Student: The target is acyl-CoA thioesterase from Alphaproteobacteria: MRAGLPAGRQPGEAAMNRMHPSAPDLRDRAVFGFFTEESLRIADLDINGHVNNVAFIQLMENARNQFIDTQTPLKRSEKMTFMLVKFDVNFIGQLHYPGKVESACRVLELGRSSLTFGQALFDGARCAATARAVIVNVDRAAQKATPFTESGRLALEALLSIGGVR

The starting minibinder is: DDDDDADDDDEDYNIKKAFKNQKFWLKLFLKIVKKFNREFGDKFGHGTSVSVVFSDNTLEIKMDYTDKDGKDYVYEKILS

This is the structural model for those sequences.
Amino acid sequence: MRAGLPAGRQPGEAAMNRMHPSAPDLRDRAVFGFFTEESLRIADLDINGHVNNVAFIQLMENARNQFIDTQTPLKRSEKMTFMLVKFDVNFIGQLHYPGKVESACRVLELGRSSLTFGQALFDGARCAATARAVIVNVDRAAQKATPFTESGRLALEALLSIGGVR
Amino acid sequence: DDDDDADDDDEDYNIKKAFKNQKFWLKLFLKIVKKFNREFGDKFGHGTSVSVVFSDNTLEIKMDYTDKDGKDYVYEKILS
């Protein structure tokens, strides 16, 4: 049996940039402009004394909601809401109680009715997790994806720049 | 289902199904993550990726992780 080197493939950054020219590295704190700070709680610990990965997902959900509420003109109402339809998360490192964590959030992509977030959790300079989350603007009564309004779309387009905040 | 596949809408998700069942799917997803964290805690928080996709009438969960001995595992489940 062959023991493989870790498959941490690191092509030259120029080659990676040509293959993925606009994809930000979500492990890099510098690609974000919006952060929420959260105190870790003893109730979030698993049996091994580490912060449970469910807590990671919940911290990321909170950051998305706060980003939407404070950085965008998008509104939830009795007629309109947002629905998570895809969530990819990479757990990179552990979080430890007691402590604080920063949950970072930015817009990566904008579709007609969808918004893709890039997210990360930071313990100081160390990245503990990254994620991509796709939400869809939904008409509650029709149960259908609904395009963003013209003004909402313009505001969201402004946030596509690196780290974009208001 | 006779939906029009020639539609160039950038929405490829089954919104009606996701809307009606998202709370259920998210709870199930969190239960699965919690179960693995409890059983494989030292593996799960290190080099592990988890994906959840609601597509058509299915929920896809995929987990890739590496154990302490360096062996790679893939767990994949499709629910309908």

Tutor: All structures and binding changes here are computed predictions, not measurements.

Student: The first candidate swaps binder F to Y at position 19, K to R at 34 and F to L at 54. F19 touches target M83, V138 and Q143. Is it correct that this outperforms the starting baseline?

Tutor: Incorrect; predicted performance is on par. Y19 keeps only M83, while L54 retains the backbone hydrogen bond to target V85.

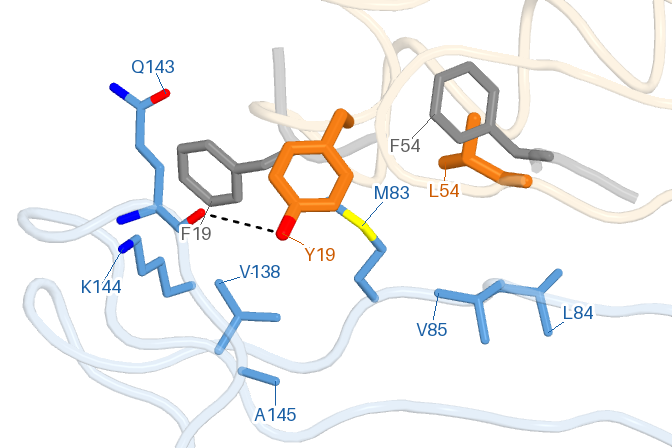
F to Y at 19 and F to L at 54 near target M83 and V85, with old side chains gray, new orange and target residues blue. Each close-up shows one of several predicted models, with close polar atoms joined by dashes; the text goes by what most predictions agree on, which may be fewer bonds.

Student: Helical Q22 hydrogen-bonds to target L84's backbone. True or false: Q to G at position 22 with G to L at 41 binds less well?

Tutor: True, as modelled. No reliable pose emerges; glycine may cost that bond and loosen the helix.

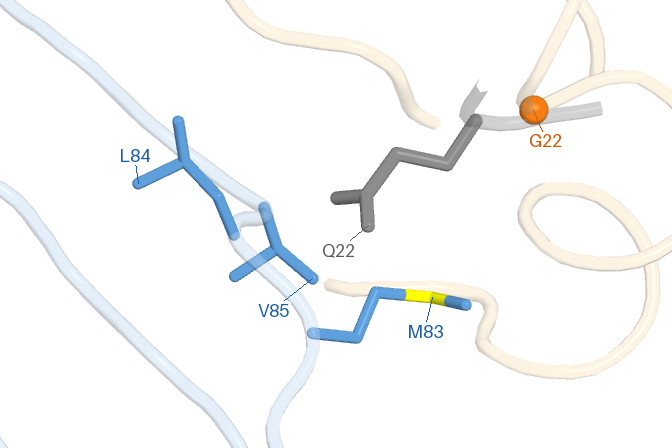
Q to G at 22 near target M83 and L84.

Student: Do D to Q at position 10, E to K at 11 and A to I at 18, all peripheral, strengthen or weaken the complex?

Tutor: Neither, in the prediction, although I18 now rests against target M83.

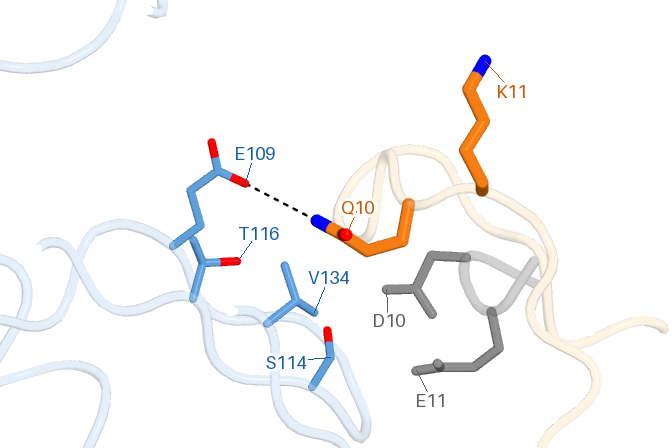
D to Q at 10 and E to K at 11 near target S114, with the old binder overlaid on the new pose.

Student: Strand residues S49 and V50 touch target N90 and F91. How would D to G at position 9, S to D at 49 and V to E at 50 change the interaction?

Tutor: They are expected to weaken it, leaving the placement uncertain. A charge beside aromatic F91 may be unfavorable.

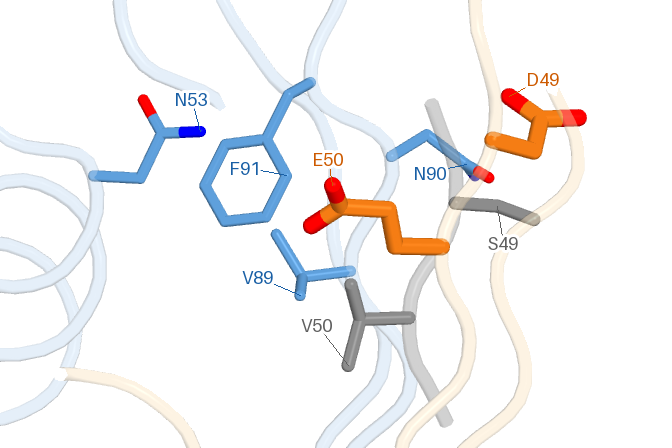
S to D at 49 and V to E at 50, overlaid on the earlier pose near target N90 and F91.

Student: S51 hydrogen-bonds to target D88. Gain, loss or no change from E to Y at position 11, G to H at 41 and S to N at 51?

Tutor: No predicted change. N51 keeps that bond and H41 reaches target N48 and H50, perhaps offsetting packing lost elsewhere.

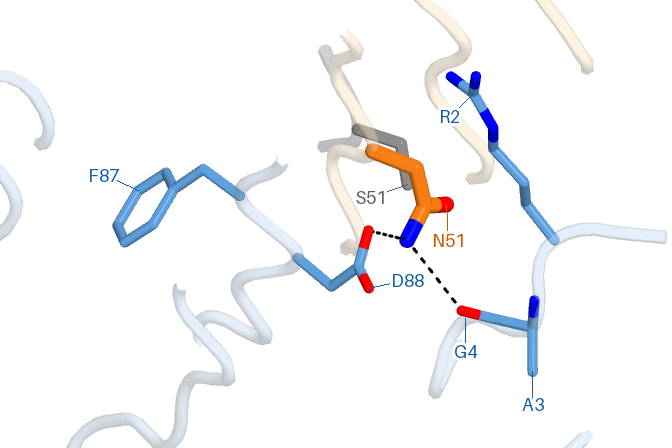
S to N at 51 near target D88.

Student: Helical F29 lies against target I57 and F87. What do F to I at position 19 and F to W at 29 do?

Tutor: They weaken predicted binding, with no dependable pose. Tryptophan may be too bulky, though either swap could be responsible.

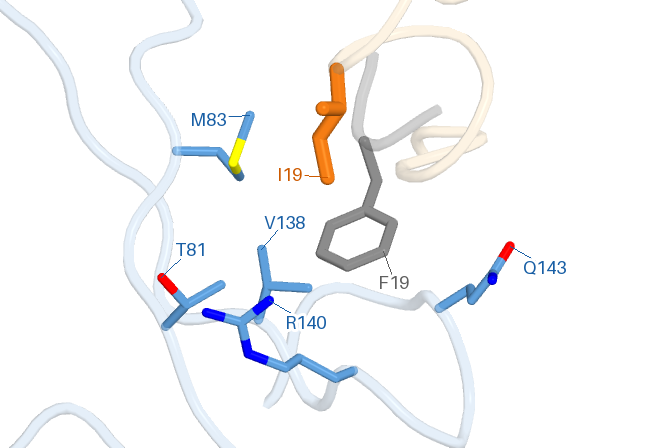
F to I at 19 near target M83 and V138.

Student: L30 touches target V54 and I57; F44 touches target N53 and F91. Is it correct that L to K at position 30 with F to R at 44 outperforms the baseline?

Tutor: Incorrect; they are modelled as comparable. K30 still meets V54, and R44 hydrogen-bonds to N53, possibly compensating for the lost ring.

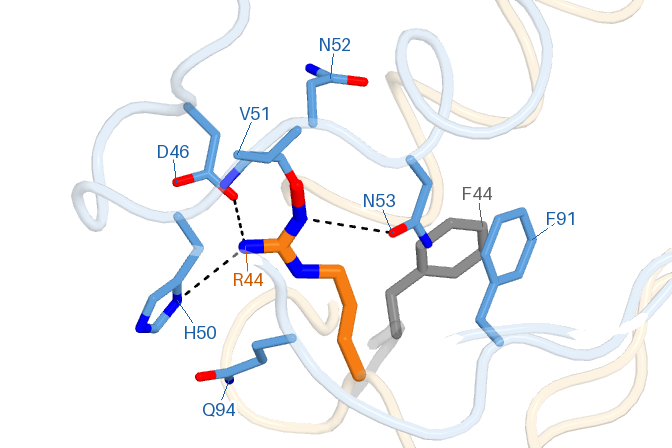
F to R at 44 near target N53 and F91.

Student: D10 lacks a stable partner; helical I15 touches target V136, V138 and K144. True or false: D to V at position 10 with I to W at 15 binds less well?

Tutor: False; predicted binding is far better, making this the baseline. V10 meets target V85, and W15 adds target M83, Q143 and A145. Binder D7 now hydrogen-bonds to the target backbone at R112, S113 and S114, though Q22 loses its bond. Broader hydrophobic burial probably helps, but neither swap is isolated.

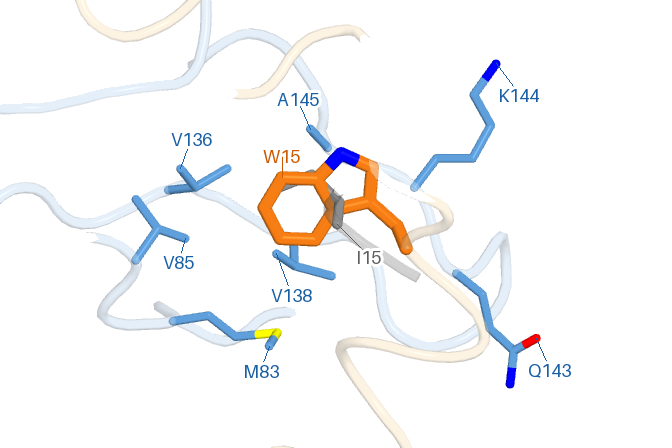
I to W at 15 near target M83, V136 and V138.

Student: Helical V33 touches target N53, V54 and I57. Do A to G at position 6, V to A at 33 and G to A at 47 strengthen or weaken the complex?

Tutor: They weaken the modelled complex. A47 meets target F91, but A33 only grazes V54, suggesting alanine is too small there.

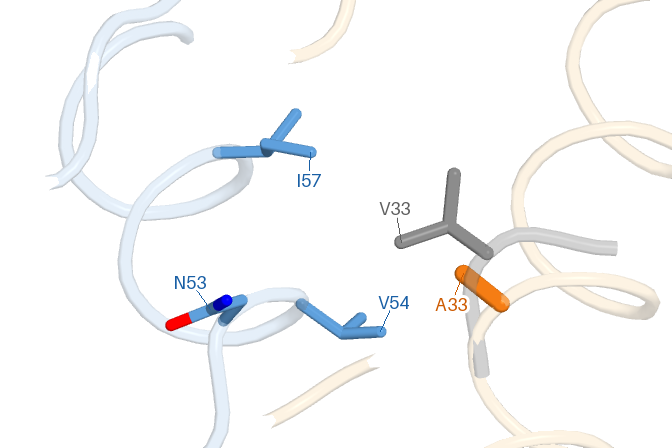
V to A at 33 near target N53, V54 and I57.

Student: F19 and Q22 both touch target M83. How would F to L at position 19, Q to R at 22 and K to I at 34 change the interaction?

Tutor: Little change is predicted. Both positions keep M83, which may suffice; R22 also bonds to target F82's backbone, and I34 meets target V54.

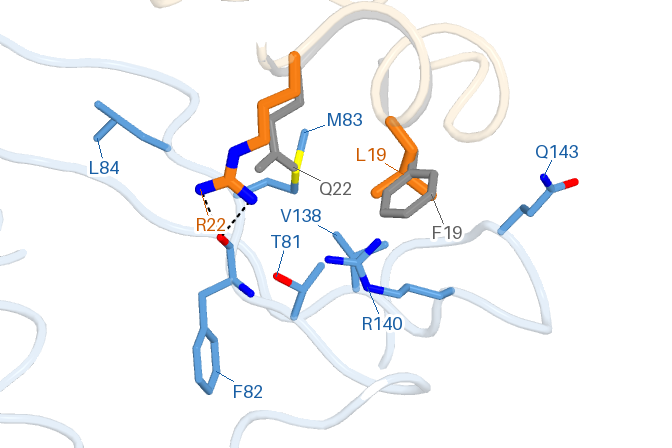
F to L at 19 and Q to R at 22 near target F82 and M83.

Student: D7 bonds to the target's R112 loop. Gain, loss or no change from D to R at position 7, K to Y at 34 and T to E at 48?

Tutor: A predicted loss. E48 gains a hydrogen bond to target N53, but R7 loses the loop bonds. Aspartate probably accepts them from backbone amides, which arginine's side chain cannot do.

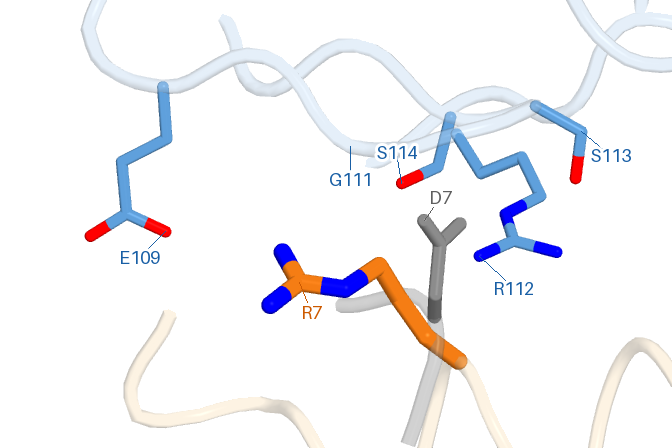
D to R at 7 near target R112, S113 and S114.

Student: K16 touches target Q143, and V52 pairs with target F87. What do K to T at position 16 and V to W at 52 do?

Tutor: They greatly weaken predicted binding. T16 bonds to Q143 and W52 adds target L84, so contacts alone don't explain it. The binder shifts, perhaps to accommodate tryptophan.

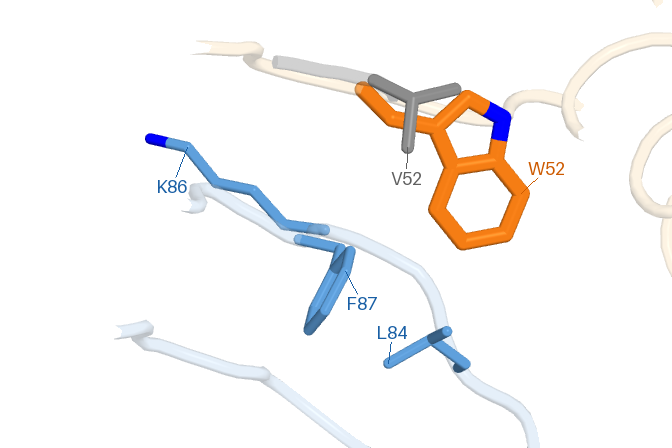
V to W at 52 near target L84 and F87.

Student: F44 touches target N53; S49 skims target V89 and N90. Is it correct that F to Y at position 44 with S to L at 49 outperforms the baseline?

Tutor: Incorrect; it is predicted to underperform badly. L49 meets V89, but Y44 leaves N53. Binder V10, V33 and V52 also lose contacts, suggesting a wider disturbance.

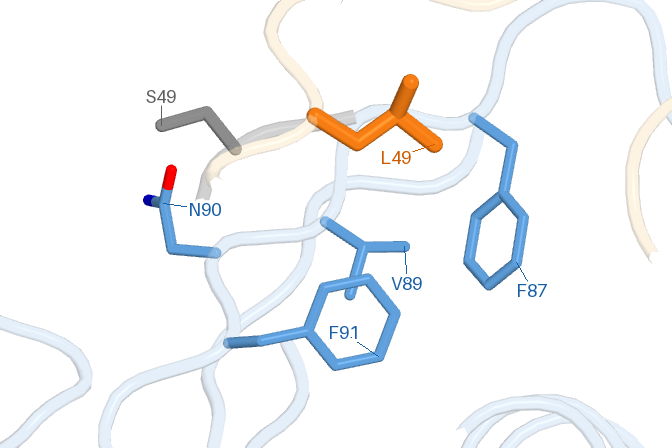
S to L at 49 near target V89 and N90.

Student: F29 touches target I57 and F87, and T48 touches target F91. True or false: F to I at position 29 with T to S at 48 binds less well?

Tutor: True, far less well in the prediction. I29 loses both partners, and S48 keeps only its backbone bond. The smaller side chains probably leave hydrophobic surface uncovered.

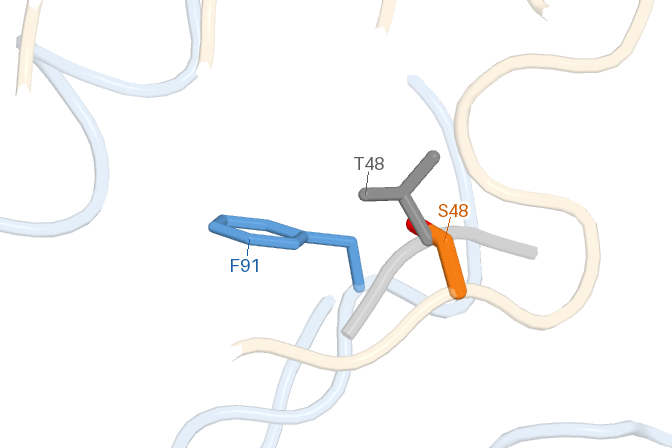
T to S at 48 near target F91.

Student: L26 has no lasting contact, and G47 brushes target F91. Do L to F at position 26, G to K at 47 and T to F at 48 strengthen or weaken the complex?

Tutor: They strengthen the modelled complex and join the baseline. Helical F26 reaches target I57 and L84, loop residue K47 meets target I92, and F48 covers target N53 and F91 while keeping its backbone bond. The rings plausibly fill spare hydrophobic space, though no single swap can be credited.

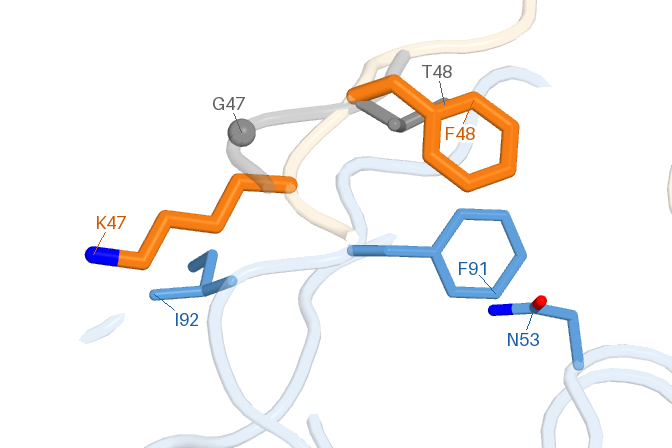
T to F at 48 and G to K at 47 near target F91 and I92.

Student: D3 lacks contacts, and A6 skims target S114 and V134. How would D to E at position 3 and A to Y at 6 change the interaction?

Tutor: They aren't expected to change it. Y6 rests on target K86 and V134 without evident benefit.

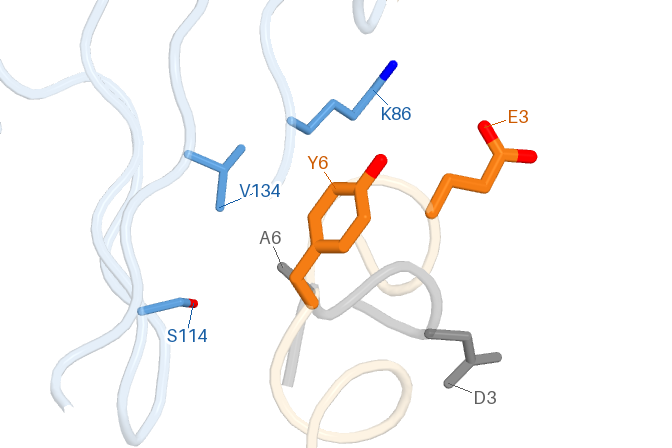
A to Y at 6 and D to E at 3, with target K86 and V134.

Student: Loop residue H46 touches target Q94. Gain, loss or no change from A to Y at position 6 with H to D at 46?

Tutor: A computed loss. D46 meets target G93 instead, and the binder shifts. Since Y6 is tolerated in the previous candidate, aspartate is the likelier cause.

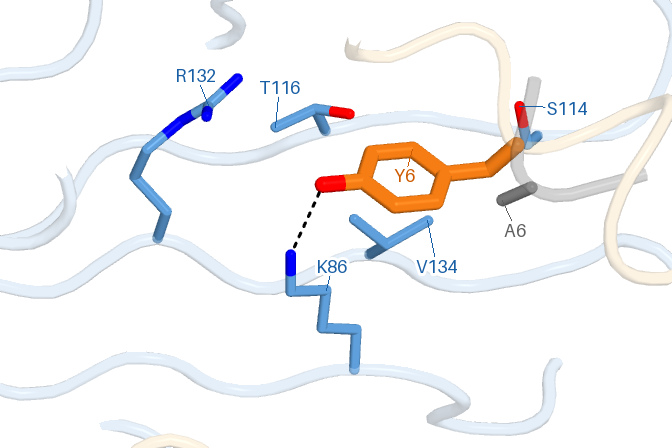
A to Y at 6 near target K86 and V134.

Student: D7 still holds the target loop. What do A to S at position 6, D to L at 7 and L to I at 30 do?

Tutor: They weaken predicted binding. I30 keeps target V54 and I57, while L7 merely touches target S114. Losing aspartate's hydrogen bonds again seems costly.

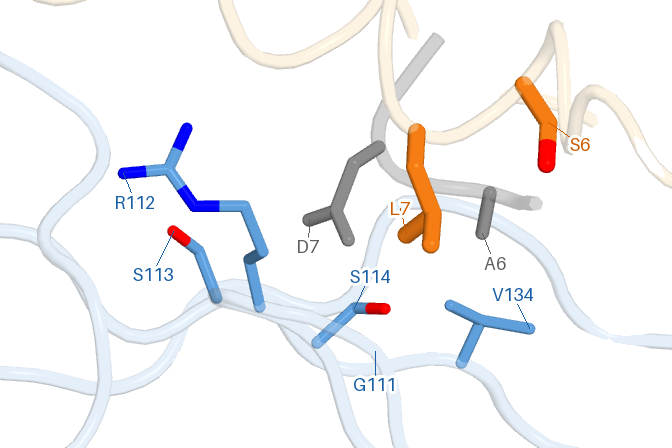
D to L at 7 and A to S at 6 near target R112 and S114.

Student: Which design is best overall?

Tutor: The baseline carrying V10, W15, F26, K47 and F48, predicted to bind far better than the start: DDDDDADDDVEDYNWKKAFKNQKFWFKLFLKIVKKFNREFGDKFGHKFSVSVVFSDNTLEIKMDYTDKDGKDYVYEKILS

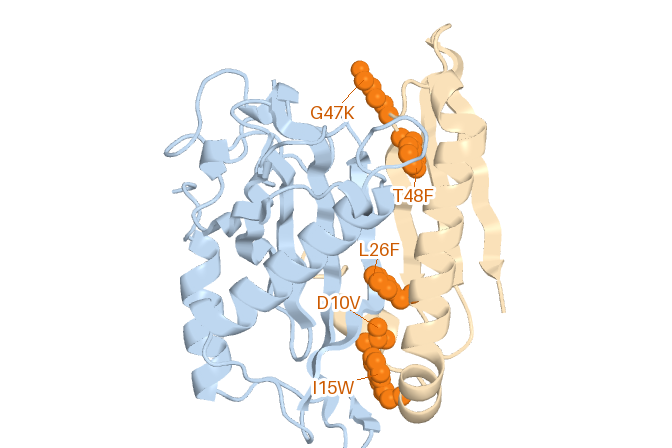
The final complex, with target pale blue, binder pale orange and changed side chains as orange spheres.

Student: What does this target want from a binder?

Tutor: The predictions favor a binder strand, positions 48 to 54, pairing backbones with target V85 to F91, alongside large hydrophobic side chains: W15 over target M83, V136 and V138, with V10 nearby; F26 and F29 around target I57; and F48 on target F91. They also favor a short hydrogen-bond acceptor, D7, at the target's R112 loop.

Binder positions 19, 30, 34 and 51 tolerate some variety. The predictions discourage shrinking 29 or 33, tryptophan at 29 or 52, glycine at 22, leucine at 49, and acids at 46, 49 or 50, although each warning rests on combined swaps.